# Side-chain chemistry at the interface of a minibinder and a HigA antitoxin

A binder for this site on the bacterial HigA-family addiction module antidote protein must satisfy several kinds of chemistry at once. The target presents an extended N-terminal segment with exposed backbone, a helical surface that mixes nonpolar and acidic side chains, and a region where an arginine and serines border further nonpolar surface.

Target sequence: MNMHNPPHPGEFITEIYLEPNGISGRELAEKLGVAPSTLSRVLKGTSRVSPEMALRLSVALGRSPESWLAMQDAYDLWVARQHVDLLQVRKLAFA

Starting 92-residue minibinder: SKYPYKNIEIQGEPGGPPLNFAFSVNAKDAKEVLDDIEESVEDLPEPNKELIKKAKEEILKIVEENPDIESLLVGILVEGGKLTINQKAKLR

Here is the predicted structure of the unmutated complex.
Amino acid sequence: MNMHNPPHPGEFITEIYLEPNGISGRELAEKLGVAPSTLSRVLKGTSRVSPEMALRLSVALGRSPESWLAMQDAYDLWVARQHVDLLQVRKLAFA
Amino acid sequence: SKYPYKNIEIQGEPGGPPLNFAFSVNAKDAKEVLDDIEESVEDLPEPNKELIKKAKEEILKIVEENPDIESLLVGILVEGGKLTINQKAKLR
Repeated sequence: MNMHNPPHPGEFITEIYLEPNGISGRELAEKLGVAPSTLSRVLKGTSRVSPEMALRLSVALGRSPESWLAMQDAYDLWVARQHVDLLQVRKLAFA
Repeated sequence: SKYPYKNIEIQGEPGGPPLNFAFSVNAKDAKEVLDDIEESVEDLPEPNKELIKKAKEEILKIVEENPDIESLLVGILVEGGKLTINQKAKLR
């Protein structure tokens, strides 16, 4: 199933974890043990969640690392579907 | 602030693969998207299906009880028999 309008993990973190609890991006970066600029790019949606970041998010916020990576993949696939032309792609025939 | 956020955890029976759904949806379209999600897990073990049914019920209850909601950001996570629902509403 293609996910309907999936958010970038940065939006999900901001809207679900940070804003409702009055937590700043700087405070989250401190808890994650990363530079604020590194986290800021993820929160803005300009960098994807790496496997290392997924592990850190899992400890700090919960959800499995796999769930964070899956959210990123769903977003990336949704973006790709907006731009990729598949009309010339052919199925391979196997014996 | 008032009402744009809700976090629900429900413990169910373990069994089945982990499930992770995250999406934004207009309130008027929420039932259709949740029906599609429920259909997508139809072939999975009963613990998965039961928890997704509960998630659909909880999210639709919020939409039905709160006509001012224009749209929702939703996370549905099933891991190890635990259902986590996160949602943030945008009001009209």

All structures here are computed, and every gain, loss or lack of effect is likewise an estimate from calculation.

Initially, the binder's strand 2 runs along the target's N-terminal segment, pairing backbones between binder S24 and target N5, while helix 1 touches target M1, M3 and H4. Strands 3 and 4 cover target F12 and I16 and reach R63 and S64. Each round modifies the running best, which is replaced only by a variant that ranks better.

## The binder's sheet and helix 1

Round 1 introduces I37->M/E79->M, and the variant ranks far worse. In the starting design, binder I37 rests against target M1 and M3, and binder E79 hydrogen-bonds to target S64. Methionine cannot reproduce the carboxylate's hydrogen bonding, but the variant has no reliably modelled binding mode, so neither substitution can be singled out.

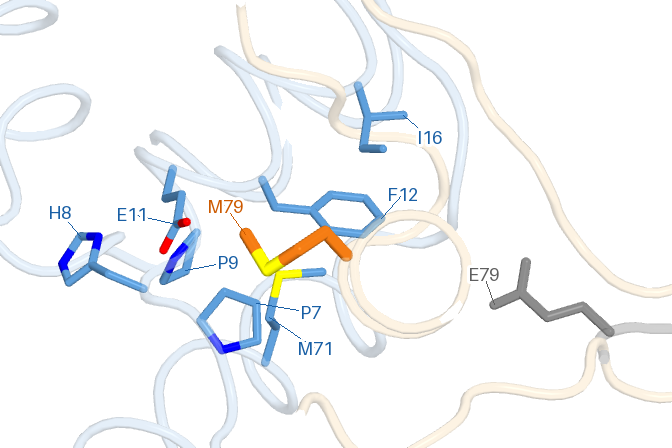
E79->M, with the variant overlaid on the earlier design's pose near target P7, F12, I16 and M71; old side chains are gray, new ones orange and target residues blue. Throughout, dashed lines are the polar contacts of just the one model drawn; the text follows the consensus of the predictions, so the two can differ.

In round 2, L77->T on strand 3 is predicted to diminish binding sharply. Threonine still touches target R63, but binder F21 loses target M3, and binder I37 and S40 lose M1. The longer, nonpolar leucine may seat the sheet in a way that supports these distant contacts.

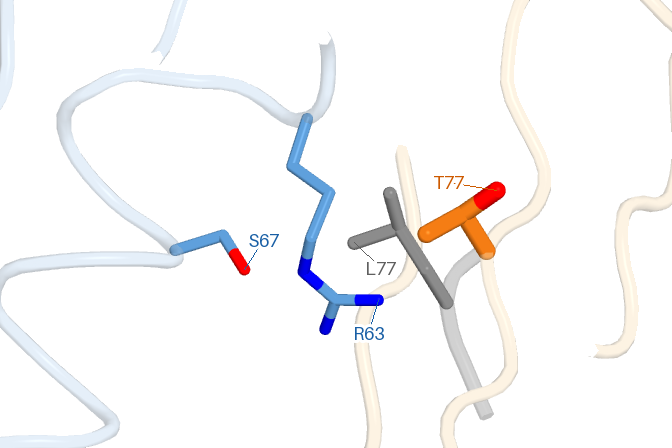
L77->T beside target R63 and S67.

Round 3 tests N20->H on strand 2, which comes out ahead in the prediction and becomes the running best. Asparagine hydrogen-bonds to target R63 and the backbone of S67. Histidine gives up those bonds, stays against S67 and reaches A70, while binder K88 gains packing on target E15. Covering surface appears to matter more at position 20 than these hydrogen bonds.

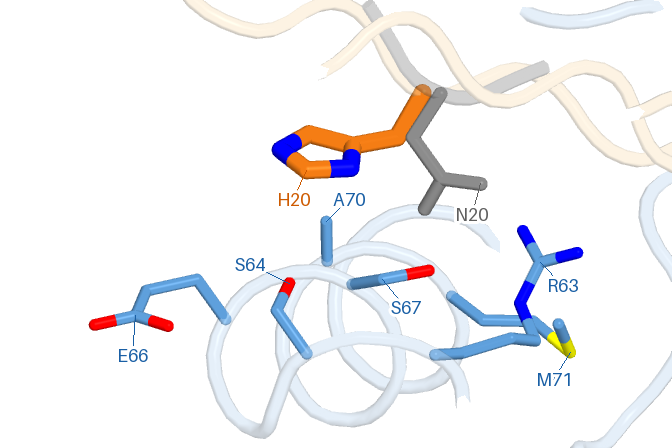
N20->H with target R63, S67, A70 and M71.

V25->D/L73->F, in round 4, ranks much worse. Binder V25 ordinarily lies on target H4, and binder L73 fits among target P7, F12, E15 and I16. Aspartate could be costly to bury, and phenylalanine could crowd a well-filled space, but the modelled complex is too uncertain to distinguish these explanations.

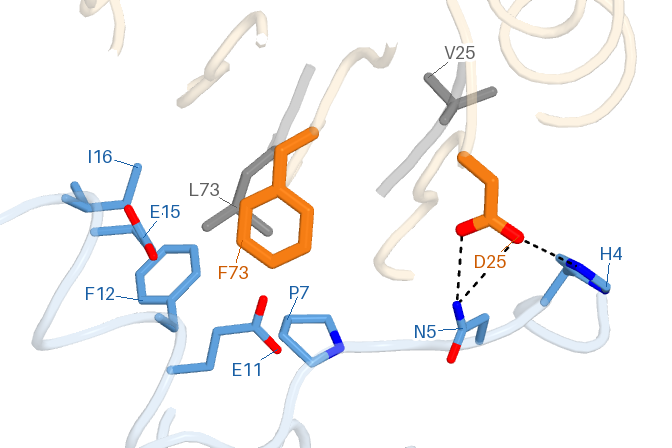
V25->D/L73->F with target H4, P7, F12, E15 and I16.

Round 5 brings P18->M/H20->M, a pair expected to enhance affinity, and both are carried forward. Binder P18, in a loop, has no persistent target contact, whereas M18 lies against target E66 and S67. Binder M20 shifts the packing from S67 and A70 to A70 and M71. Binder L77 also reaches S67 and binder E79 gains a hydrogen bond to the S64 backbone, although binder F23 and I37 lose target M3. Flexible, nonpolar side chains seem to suit this helical surface, with the credit shared between them.

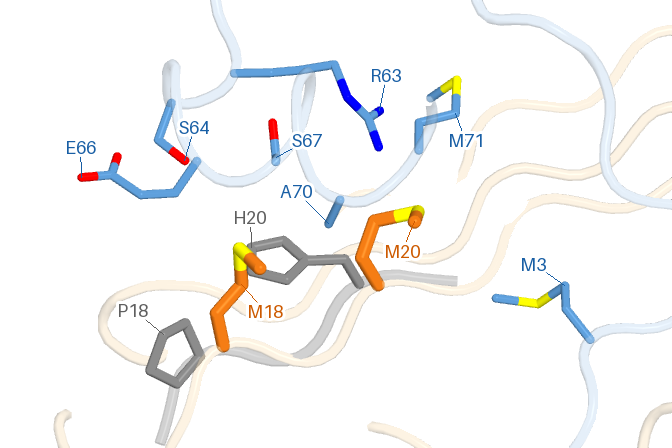
P18->M/H20->M with target E66, S67, A70 and M71.

## The acidic helix and its surroundings

With S24->R/D36->E/N86->Q in round 6, the ranking is essentially unchanged. Binder R24 keeps the backbone pairing with target N5 and adds a salt bridge to E11. Binder Q86 retains asparagine's contacts with target F12, I16 and R63 and adds a hydrogen bond to Y17, while position 36 only grazes M1 either way. The added polar contacts bring no net advantage, perhaps because they cost favorable interactions with water.

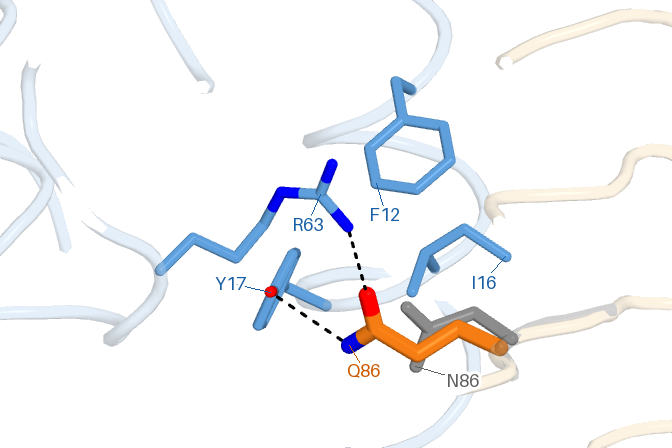
N86->Q among target F12, I16, Y17 and R63.

Round 7, N7->D/V33->N/K88->F, also comes out about level. Binder F88 trades lysine's salt bridges with target E15 and E19 for packing on P20, while still touching E15. Binder N33 replaces valine's packing on target H4 with a hydrogen bond to its backbone and contact with M3; D7 loses a marginal contact with target I16. Nearby, binder Y5 leaves target I16 and P20, but binder K2 pairs with E19 and binder P4 meets P20. These exchanges may offset one another.

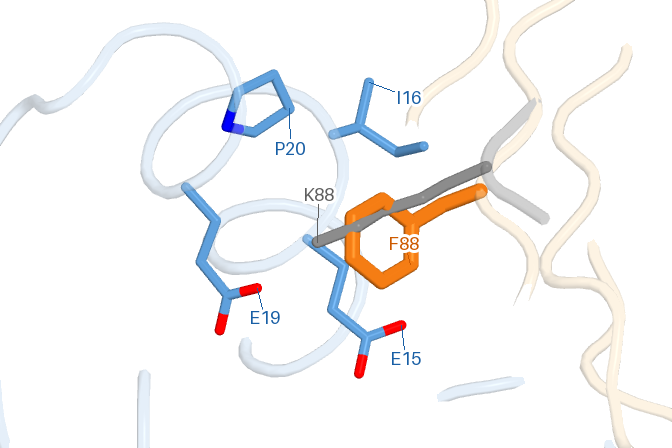
K88->F facing target E15, I16, E19 and P20.

## Contacts near S64 and the target's N-terminal segment

In round 8, D36->P/I37->V/E79->M falls far behind in the prediction. Binder P36 still grazes target M1 and V37 still packs against it, though proline may disrupt helix 1. Binder M79 remains on target S64 but loses the hydrogen bonds to its side chain and backbone. Both variants containing M79 fare badly, which suggests a need for an acceptor here, but both also alter I37.

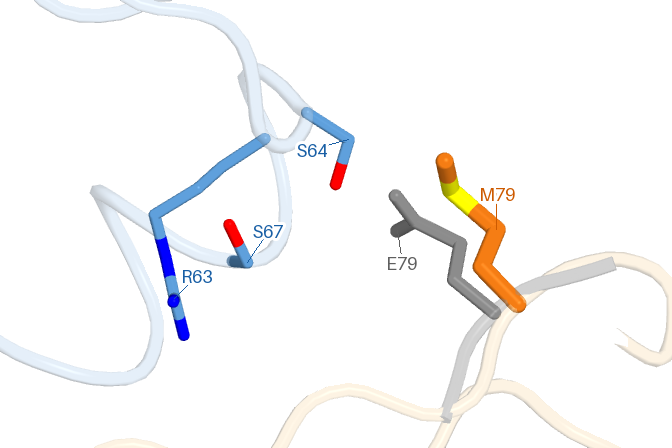
E79->M beside target R63, S64 and S67.

The lone substitution in round 9, A22->Q, is expected to reduce affinity greatly. Alanine on strand 2 sits against target P7 and M71. Glutamine touches F12 as well, yet the backbone pairing of binder S24 with target N5 disappears. A larger, polar side chain probably fits this nonpolar recess poorly and displaces the strand.

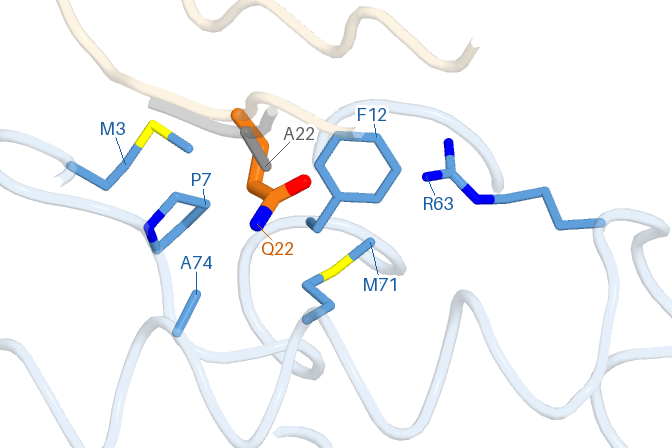
A22->Q among target P7, F12 and M71.

Round 10 combines Y5->F/V25->I/K88->E and ranks far worse. Binder F5 lacks tyrosine's contacts with target I16 and P20, while I25 stays on H4. Binder E88 forfeits the salt bridges to target E15 and E19, and binder E79 loses its bond to the S64 backbone. Round 7 tolerates losing the same contacts at positions 5 and 88, so placing negative charge by the target's glutamates, without compensating contacts, is a plausible but unisolated cause.

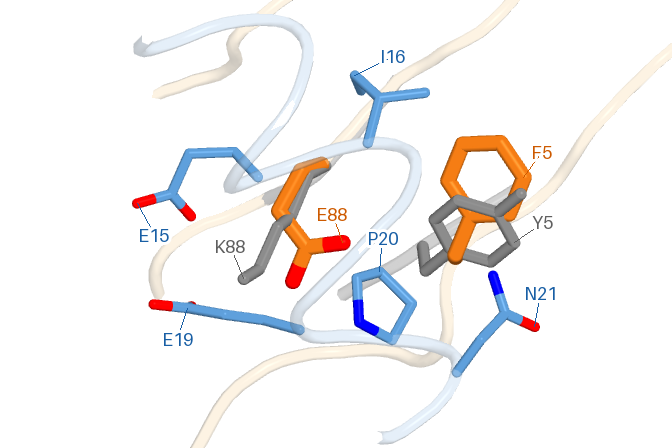
Y5->F/K88->E near target E15, I16, E19 and P20.

D36->E alone, in round 11, leaves predicted binding much as it is. Either acidic side chain merely brushes target M1, and renewed contact between binder F23 and target M3 makes no evident difference.

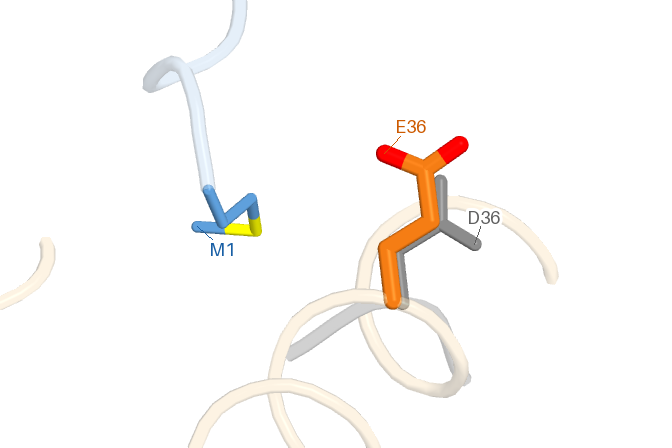
D36->E near target M1.

For round 12, M20->L/S40->F/L77->E is predicted to diminish binding markedly. Binder L20 touches target S67 and A70 but no longer reaches M71, and F40, like serine, contacts M1. Binder E77 keeps leucine's neighbors and forms a salt bridge with target R63, while binder E79 loses its bond to the S64 backbone. The new ion pair does not rescue the combination. Together with round 2, this suggests a preference for leucine at 77, although the other substitutions may contribute.

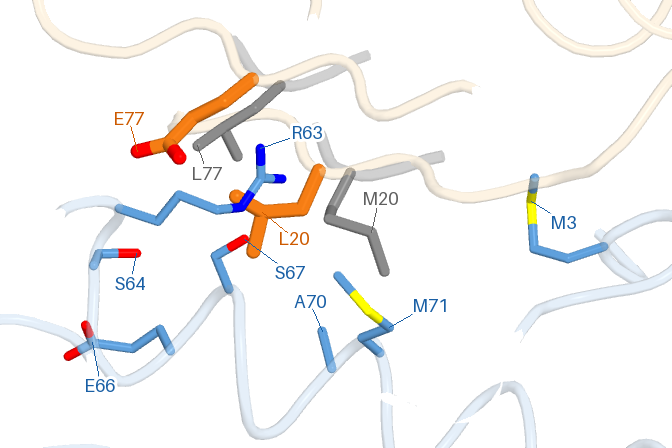
M20->L/L77->E with target R63, S64, S67, A70 and M71.

## Strand edges and peripheral positions

Round 13 applies S24->R/D36->E/Q87->I, which ranks better and becomes the running best. Binder R24 preserves serine's backbone pairing, adds hydrogen bonds involving the backbone at target H4 and N5, and forms salt bridges with E11 and E15. Binder K88 gives up its E15 bridge, while binder A22 gains target F12 and F23 gains H4. Positions 36 and 87 remain marginal to target M1 and I16, respectively.

Arginine's reach into the acidic patch is an attractive explanation, but R24 and E36 also occur in the neutral round 6, where arginine bridges only to E11. Isoleucine, which favors strands, may help by steadying the sheet, so the gain belongs to the combination.

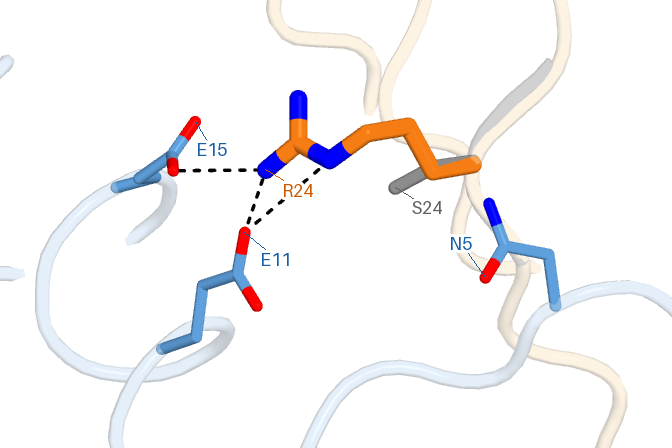
S24->R with target N5, E11 and E15.

In round 14, N86->Q has no appreciable predicted effect. Glutamine on strand 4 keeps the packing on target I16 and the hydrogen bond to R63, gaining a bond to Y17 but losing contact with F12. Either amide appears adequate.

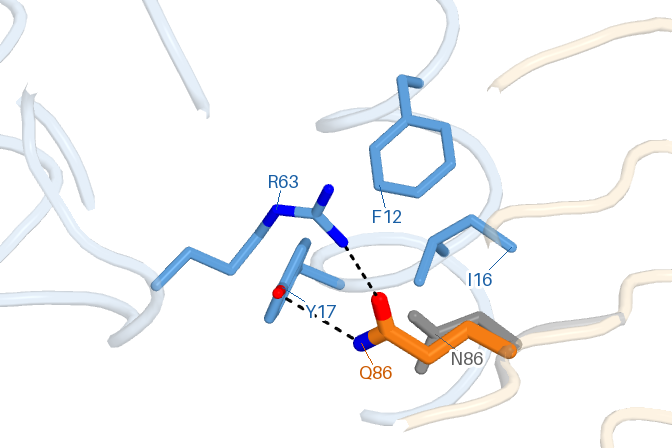
N86->Q with target F12, I16, Y17 and R63.

Round 15 makes E9->N on strand 1, and the variant ranks about the same. Neither side chain engages the target consistently, which fits the indifference to removing this charge.

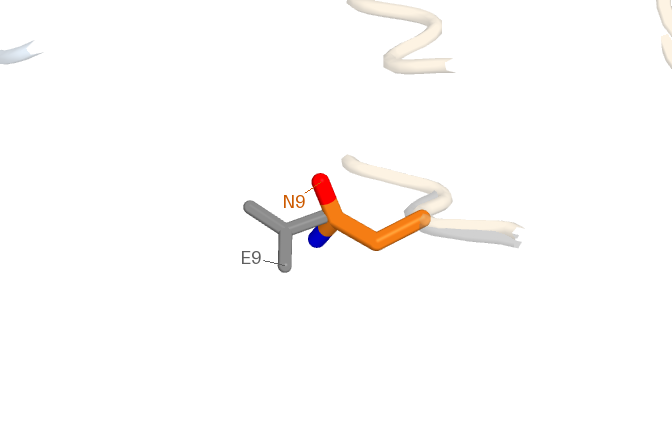
E9->N, with no target residue close enough to be drawn.

L44->E/I59->V/N86->Q, in round 16, comes out level in the prediction. Binder positions 44 and 59, in a loop and helix 2, make no lasting target contact before or after. Binder Q86 again adds a bond to target Y17, this time keeping F12. Elsewhere, binder K88 bonds to the target E15 backbone, binder A22 loses F12, and binder E79 approaches the like-charged target E66, all without a net effect.

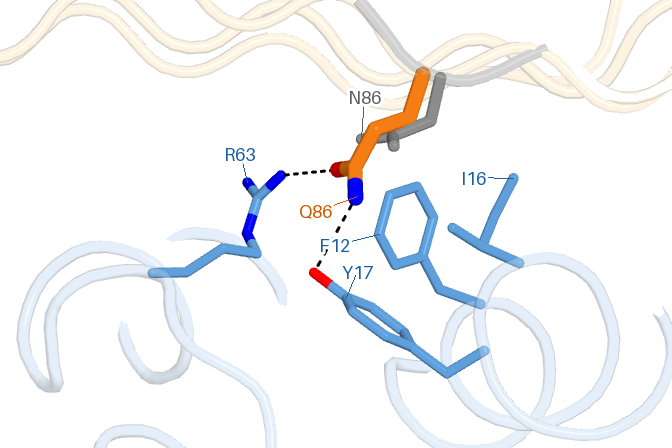
N86->Q beside target F12, I16, Y17 and R63.

## The resulting interface

The overall best is the design from round 13, which differs from the start by P18->M/N20->M/S24->R/D36->E/Q87->I. It ranks far better than the starting design, and its interface is predicted with confidence.

Final sequence: SKYPYKNIEIQGEPGGPMLMFAFRVNAKDAKEVLDEIEESVEDLPEPNKELIKKAKEEILKIVEENPDIESLLVGILVEGGKLTINIKAKLR

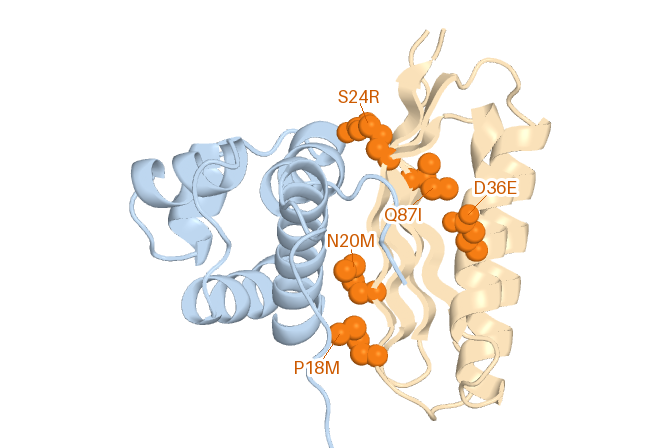
The whole final complex, with the target pale blue, the binder pale orange and side chains that differ from the start as orange spheres.

The predictions favor a binder whose strand 2 stays paired with target N5, with a small residue at binder position 22 against target P7, F12 and M71. They favor methionines, introduced together at binder positions 18 and 20, over target E66, S67, A70 and M71, and leucine at 77 against R63 and S67. Less directly, they support retaining binder L73 on the F12 and I16 patch, V25 and I37 on the N-terminal segment, and a hydrogen-bond acceptor at 79 for target S64.

Near target E11, E15 and E19, the favored design carries binder R24 and K88, with I87 alongside, although phenylalanine at 88 is tolerated in one combination. Either amide serves at 86, and the conservative or peripheral changes at 9, 36, 44 and 59 appear neutral.

The clearest things to avoid are a bulky polar residue at 22 and a short polar one at 77. Negative charge at 88 and methionine at 79 are also suspect, on evidence from combined substitutions. An extra hydrogen bond or salt bridge does not by itself ensure better predicted binding, so the backbone pairing and the packing around it should be preserved first.